Interviewer: The target is a fluoroacetyl-CoA-specific thioesterase-like domain-containing protein from Synergistota: MIDLSEFLQPGMTGEVKKTVDIDDTIGTSSPYLNQYLSTSACASLAVSAAMAATEGRLPEGYLSVGRRLDLEHHVPAKIGTTVIVTATLRELRGNRLLFDVVASDALGVVFKAVNERAVVNRIGLEERGEERANQLKELRQKL

The starting design is a 67-residue minibinder: GRILTVDATVERDPATGNIVVTLDITLRDPRGRIRPVEIRMSLGPRPSAAAIRRAIRSGTRMAASLL

Predicted complex (target, then binder):
Amino acid sequence: MIDLSEFLQPGMTGEVKKTVDIDDTIGTSSPYLNQYLSTSACASLAVSAAMAATEGRLPEGYLSVGRRLDLEHHVPAKIGTTVIVTATLRELRGNRLLFDVVASDALGVVFKAVNERAVVNRIGLEERGEERANQLKELRQKL
Amino acid sequence: GRILTVDATVERDPATGNIVVTLDITLRDPRGRIRPVEIRMSLGPRPSAAAIRRAIRSGTRMAASLL
């Protein structure tokens, strides 16, 4: 088991700065909402900021994967708005990382999130994924 | 392509003493528009050269996922 406290400390940050564009409105089905930053784009930005805080500090062969995301919209962000998304590592427990995420425009908070991630070995993740896919394939063949 | 340029800047943050990698990335969407993304990663006070290279690779992949 890897000791993450050798590589990571609470208070580490990552940041993503992006101007909302049309591709960031994907995932809305309402014609009245297609000009605003979508919930799925907020989630992607939150995860990218959290990964920016810690992914470059992980030893070779390790990555973080998402476990939980709790996201709260505060105000809408229209196409053309620049948003700065900052994730701060709140704590480590074993292989789990907990991030506080705040996204802001020039006037204040656009959204907040809490993201829990787990650090895993890449090859082990691939092996577990392949095993699951094979089990599902075998189940379909027996039907 | 999707990613046009990646400009990596490696600097020491005087407030923390940590080495910070800033990636300024330009993307081309299918309509040819240039879309900037900036990712900033803090690597602690004495990262190895390998850690810096890993950070640049990781940040580049993260930027691509925002397309």

What does the site look like?

Designer: The target offers a strand from Thr13 to Thr19, an acidic patch around Asp21 and Asp23, and a helical surface from Ser44 to Arg57, with Glu60 just beyond. Every structure and outcome here is a computational prediction, and none comes from an assay.

Interviewer: Does the first candidate, with binder substitutions I39H and L67Y, improve or worsen binding?

Designer: It worsens predicted binding. Aliphatic side chains in the binder's third strand and tail become more polar rings. Neither this candidate nor the start can be placed reliably on the target, so contacts offer no explanation.

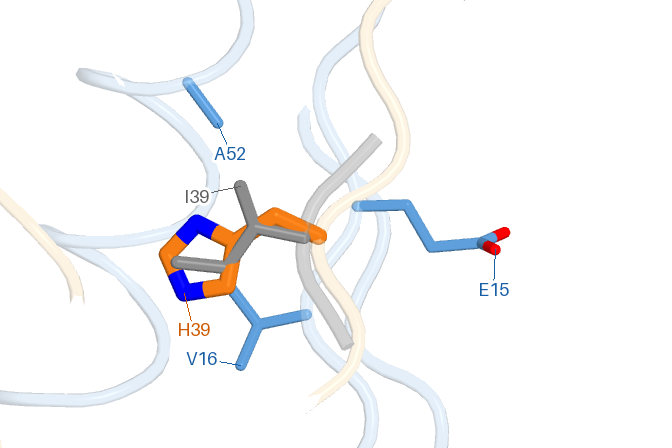
I39H near target Glu15, Val16 and Ala52, with the old side chain gray, the new one orange and target residues blue. The close-ups each come from a single predicted structure, whose polar contacts are dashed; some don't hold up in repeat predictions, and the text doesn't count them.

Interviewer: Will the target be bound less tightly after I39A and L66F?

Designer: Yes, less tightly, by prediction. The third strand loses hydrophobic bulk and the helix gains a ring, but the placement stays uncertain and neither substitution can be singled out.

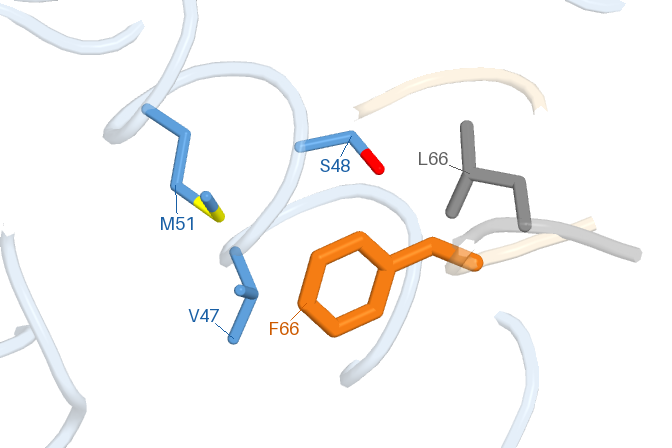
L66F near target Val47, Ser48 and Met51, with the old binder laid onto the new pose.

Interviewer: Is binding lost with A51I, R54E and R57K?

Designer: Yes, predicted binding declines. The binder's helix gains bulk at 51, reverses charge at 54 and stays positive at 57, still without a dependable interface to interpret.

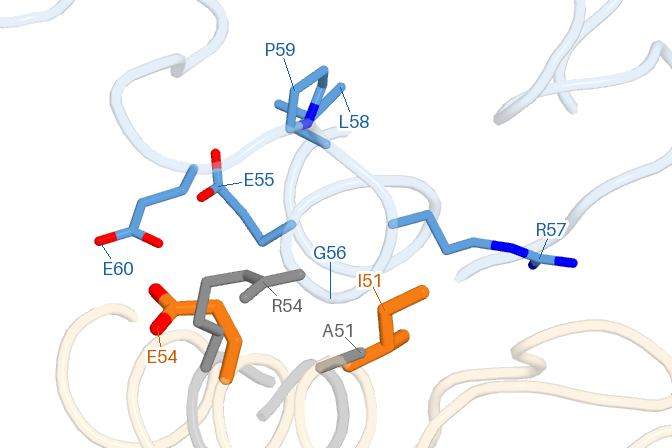
R54E and A51I beside target residues Glu55 to Glu60.

Interviewer: Do M41A, M62R and L66P help or hurt?

Designer: They hurt modelled binding. Three hydrophobic side chains are replaced, and proline may disturb the helix end, though that is inference without a settled pose.

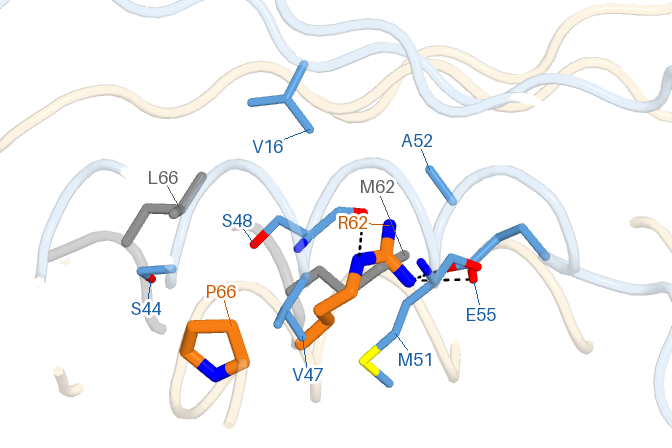
M62R and L66P near target Ser44, Ser48, Met51 and Ala52.

Interviewer: Does S42N loosen the hold?

Designer: No, it is predicted to be about equally tight. One small polar side chain replaces another on the third strand, and the placement remains unresolved.

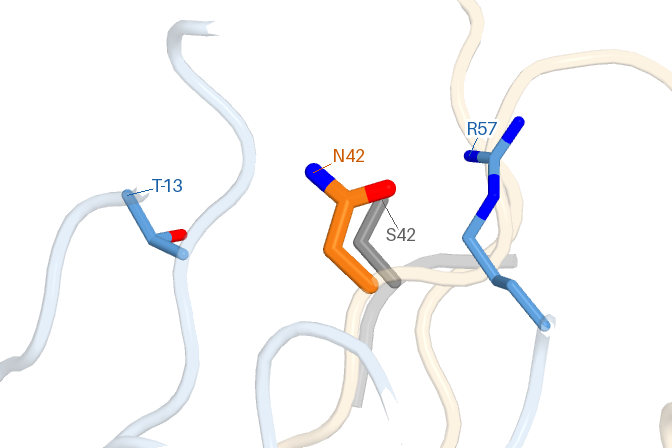
S42N near target Thr13 and Arg57.

Interviewer: Do E38R, R40Y and S58Y cost binding?

Designer: Yes, computed binding falls. The third strand's charges change and two tyrosines arrive, with no trustworthy contacts to explain the decline. The start remains the working design.

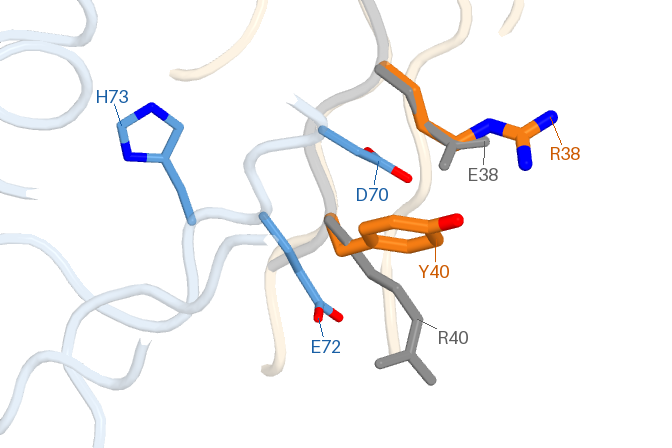
R40Y and E38R near target Asp70, Glu72 and His73, with the old binder laid onto the new pose.

Interviewer: Does L66Y improve or worsen binding?

Designer: It improves predicted binding greatly and gives the new working design. Where the leucine version has no clear placement, Tyr66 at the binder's helix end rests against target Val47 and Met51. Its broad ring plausibly suits that hydrophobic patch, although phenylalanine brings no gain when paired with I39A.

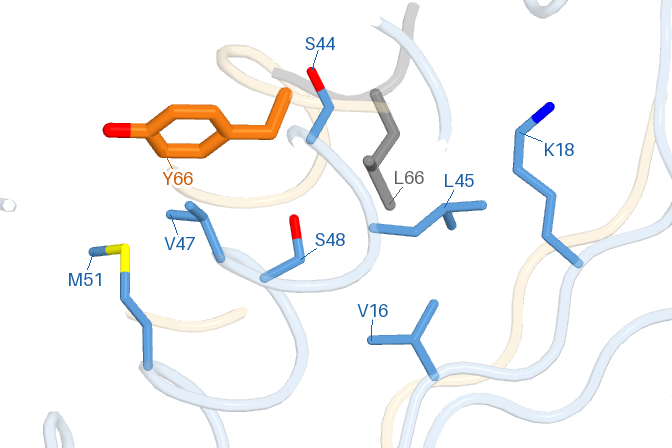
L66Y near target Ser44, Val47, Ser48 and Met51.

Interviewer: Will the target be held less tightly after Y66R?

Designer: No, about equally in the model. Binder Arg66 loses target Val47, keeps Met51 and adds a backbone hydrogen bond with Ser44. Repulsion from nearby target Arg117 may offset that gain. A ring seems dispensable, but Tyr66 stays.

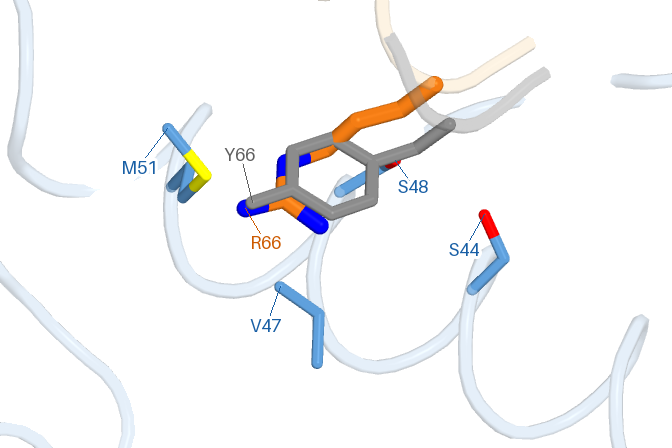
Y66R near target Ser44, Val47 and Met51.

Interviewer: Is binding lost with L67S?

Designer: Yes, predicted binding drops sharply. The binder's terminal Leu67 nestles against target Val16, Leu45 and Ser48, whereas with serine the whole placement becomes uncertain. Serine is probably too small and polar for that spot, and leucine is kept.

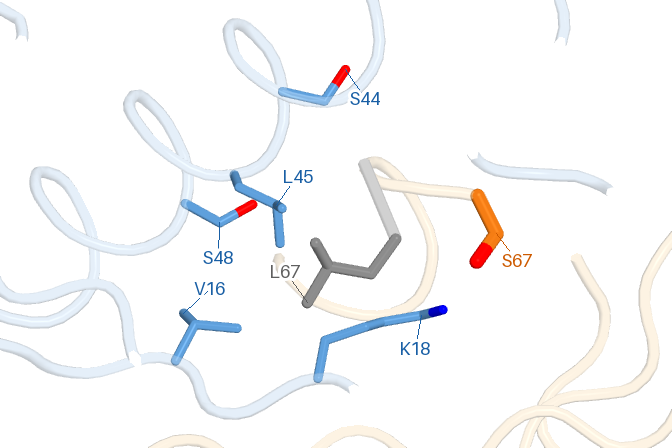
L67S near target Val16, Leu45 and Ser48.

Interviewer: Do L27K and S42D strengthen or weaken binding?

Designer: They strengthen it in the prediction, and both carry forward. Binder Asp42 keeps serine's backbone hydrogen bond to target Arg57 and adds a salt bridge with it. On the second strand, Leu27 only grazes target Lys18, and Lys27 makes no lasting contact. That suggests the charge pairing matters more, though it isn't isolated.

Elsewhere, binder Leu43 meets target Gly56, binder Arg54 pairs with target Glu60, and binder Leu67 gains a backbone hydrogen bond to target Lys18. Binder Arg40 and Met62 lose their packing against target Glu15 and Ala52, respectively.

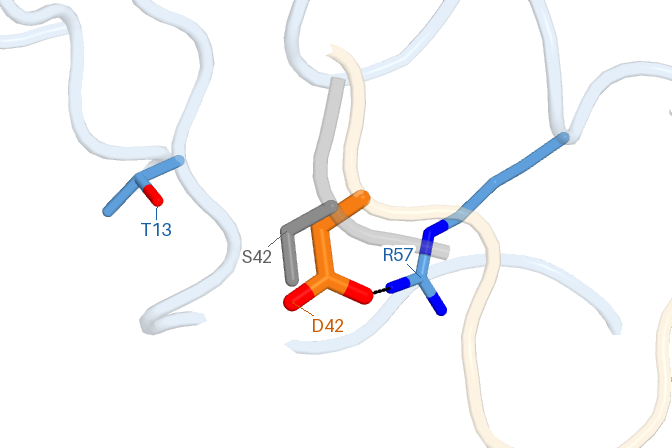
S42D near target Thr13 and Arg57.

Interviewer: Is the hold looser after E38Q, D42Y and L67T?

Designer: Yes, it is expected to be far looser, and the pose is no longer reliable. Removing binder Glu38's charge might ease repulsion from target Glu15, but tyrosine cannot form the salt bridge to target Arg57, and threonine offers less hydrophobic surface than Leu67. Either loss could contribute.

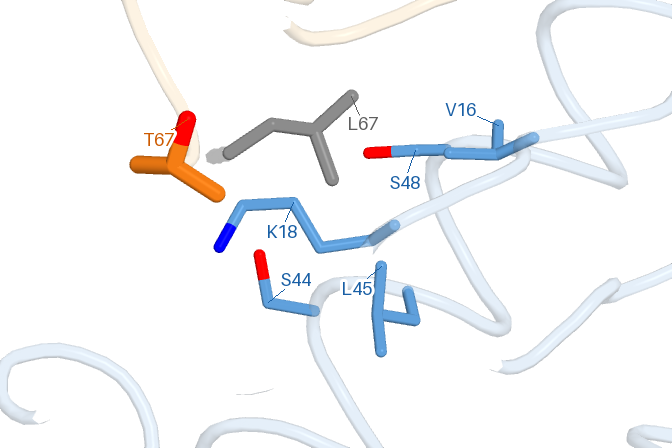
L67T near target Val16, Lys18, Leu45 and Ser48.

Interviewer: Is binding lost with I25V and P36T?

Designer: No, predicted binding is preserved. Binder position 25 has no consistent contact either way. Binder Pro36 brushes target Lys17 to Thr19, and threonine only Lys18. Binder Arg33 and Arg35 gain salt bridges to target Asp23 while binder Pro30 and Met62 lose some packing, perhaps an even trade. The working design is unchanged.

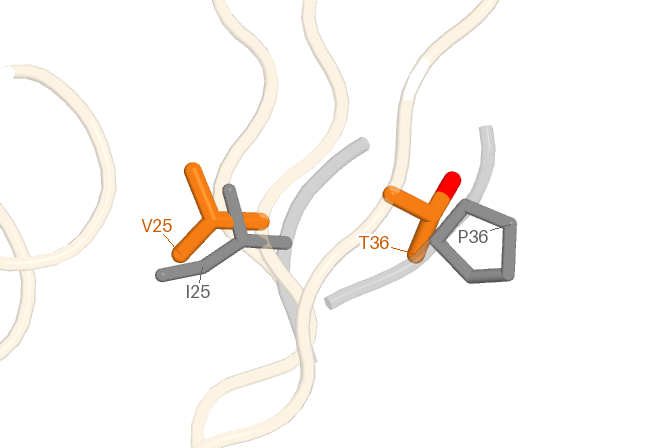
P36T and I25V, with no target residue close enough to draw.

Interviewer: Do R2D, P36T and Y66L improve or worsen binding?

Designer: They improve computed binding, and all three join the working design. By now binder Tyr66 lies against only target Ser44, whereas leucine reaches Lys18, Ser44, Leu45 and Ser48, so its branched shape may fit this pose better. Binder position 2 makes no stable contact before or after, and Thr36 only skims the target.

Binder Arg35 also gains a salt bridge to target Asp23, while binder Pro30 leaves target Ile22 and Asp23, and binder Leu67 leaves target Val16. No single substitution can take the credit.

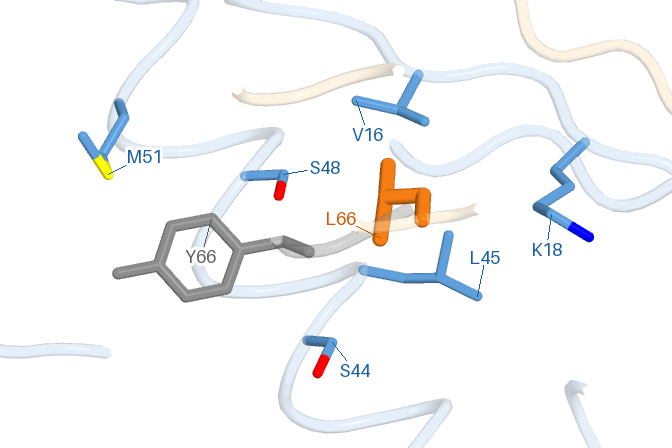
Y66L near target Lys18, Ser44, Leu45 and Ser48.

Interviewer: Will the target be bound less tightly after M41I?

Designer: Yes, less tightly, the model predicts. Both side chains reach from the third strand to target Ala52, and some packing is even gained elsewhere, so contacts don't explain it. Flexible methionine may fit better than branched isoleucine.

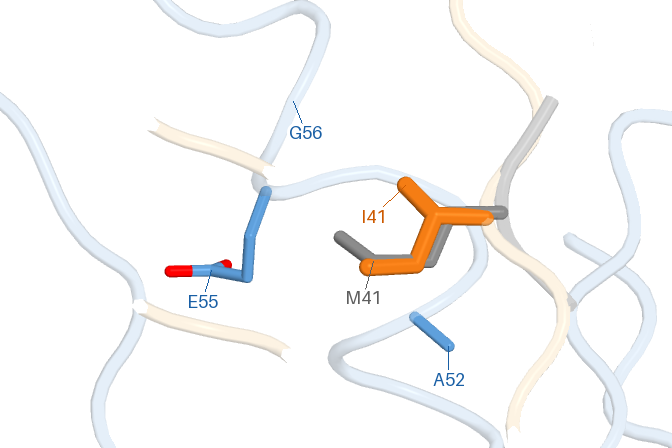
M41I near target Ala52, Glu55 and Gly56.

Interviewer: Does T9I cost any binding?

Designer: No, modelled binding holds. Neither side chain engages the target steadily from the binder's first strand, and Thr9 stays.

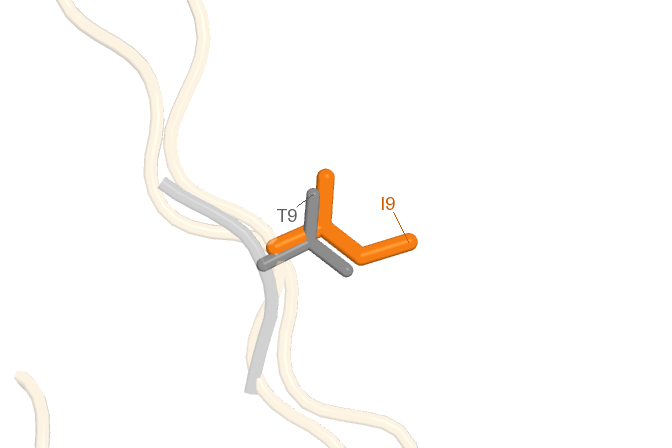
T9I, with no target residue close enough to draw.

Interviewer: Do R33H and D42W help or hurt?

Designer: They hurt predicted binding. Binder His33 loses arginine's salt bridges to target Asp21 and Asp23. Binder Trp42 gives up aspartate's bonds to target Arg57 for glancing contacts. Binder Arg35 picks up target Asp21, but apparently that cannot make up for the lost charge pairs.

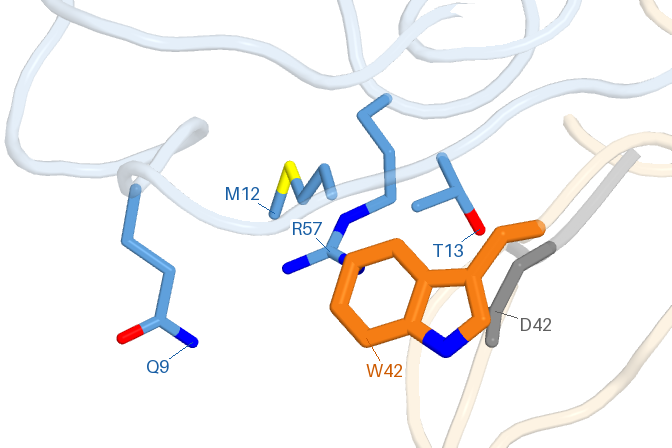
D42W near target Gln9, Met12, Thr13 and Arg57.

Interviewer: Is the hold weaker after M62I?

Designer: No, it is computed to be about the same. Isoleucine in the binder's helix keeps methionine's contacts with target Ser48 and Met51 but loses Ala52, seemingly at little cost. Met62 stays.

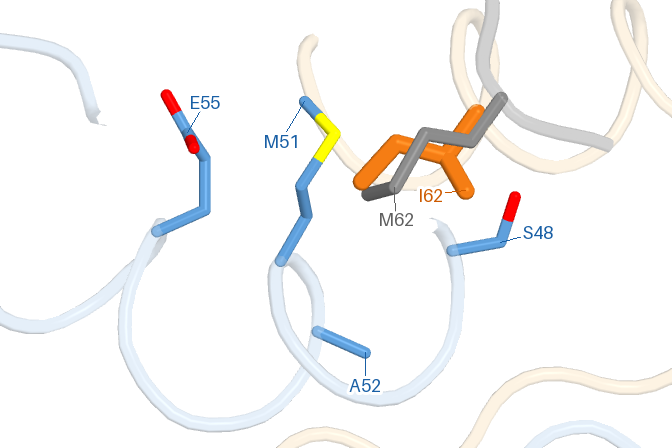
M62I near target Ser48, Met51 and Ala52.

Interviewer: Which candidate ranks best overall?

Designer: The one carrying R2D, L27K, P36T and S42D, with position 66 back at leucine. Its predicted binding is far better than the start's, and its interface is modelled with confidence: GDILTVDATVERDPATGNIVVTLDITKRDPRGRIRTVEIRMDLGPRPSAAAIRRAIRSGTRMAASLL

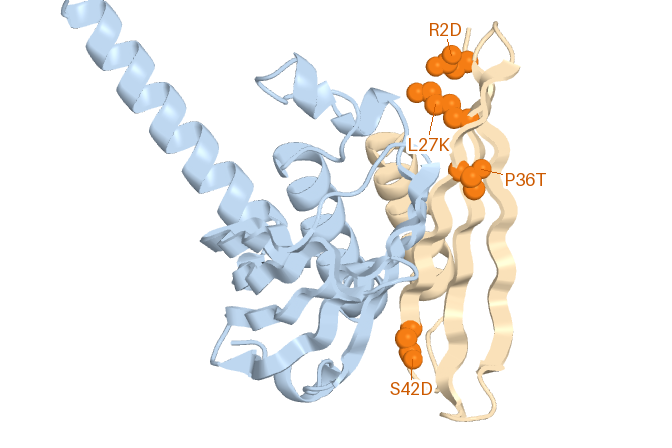
The final complex, with the target pale blue, the binder pale orange and side chains that differ from the start as orange spheres.

Interviewer: So what does this target want from a binder?

Designer: The predictions favor a strand that pairs with the target's own, with binder Glu38 and Arg40 bonding backbone to backbone with target Lys17 and Glu15. Along it, hydrophobic Val37, Ile39, Met41 and Leu43 cover target Lys18, Val16, Ala52 and Gly56, respectively.

They also favor complementary charges at both ends: binder Arg33 and Arg35 by target Asp21 and Asp23, and binder Asp42 and Arg54 by target Arg57 and Glu60. Against the target's helix, binder position 62 accepts methionine or isoleucine. Position 66 needs a side chain that packs well, with tyrosine or leucine preferred depending on the rest of the design.

The clearest things to avoid are isoleucine at 41 and serine at 67, even though Leu67 is not among the final design's main contacts. Aromatic residues at 42 and removal of the positive charge at 33 or 54 also look unfavorable, though those predictions come only from combined substitutions.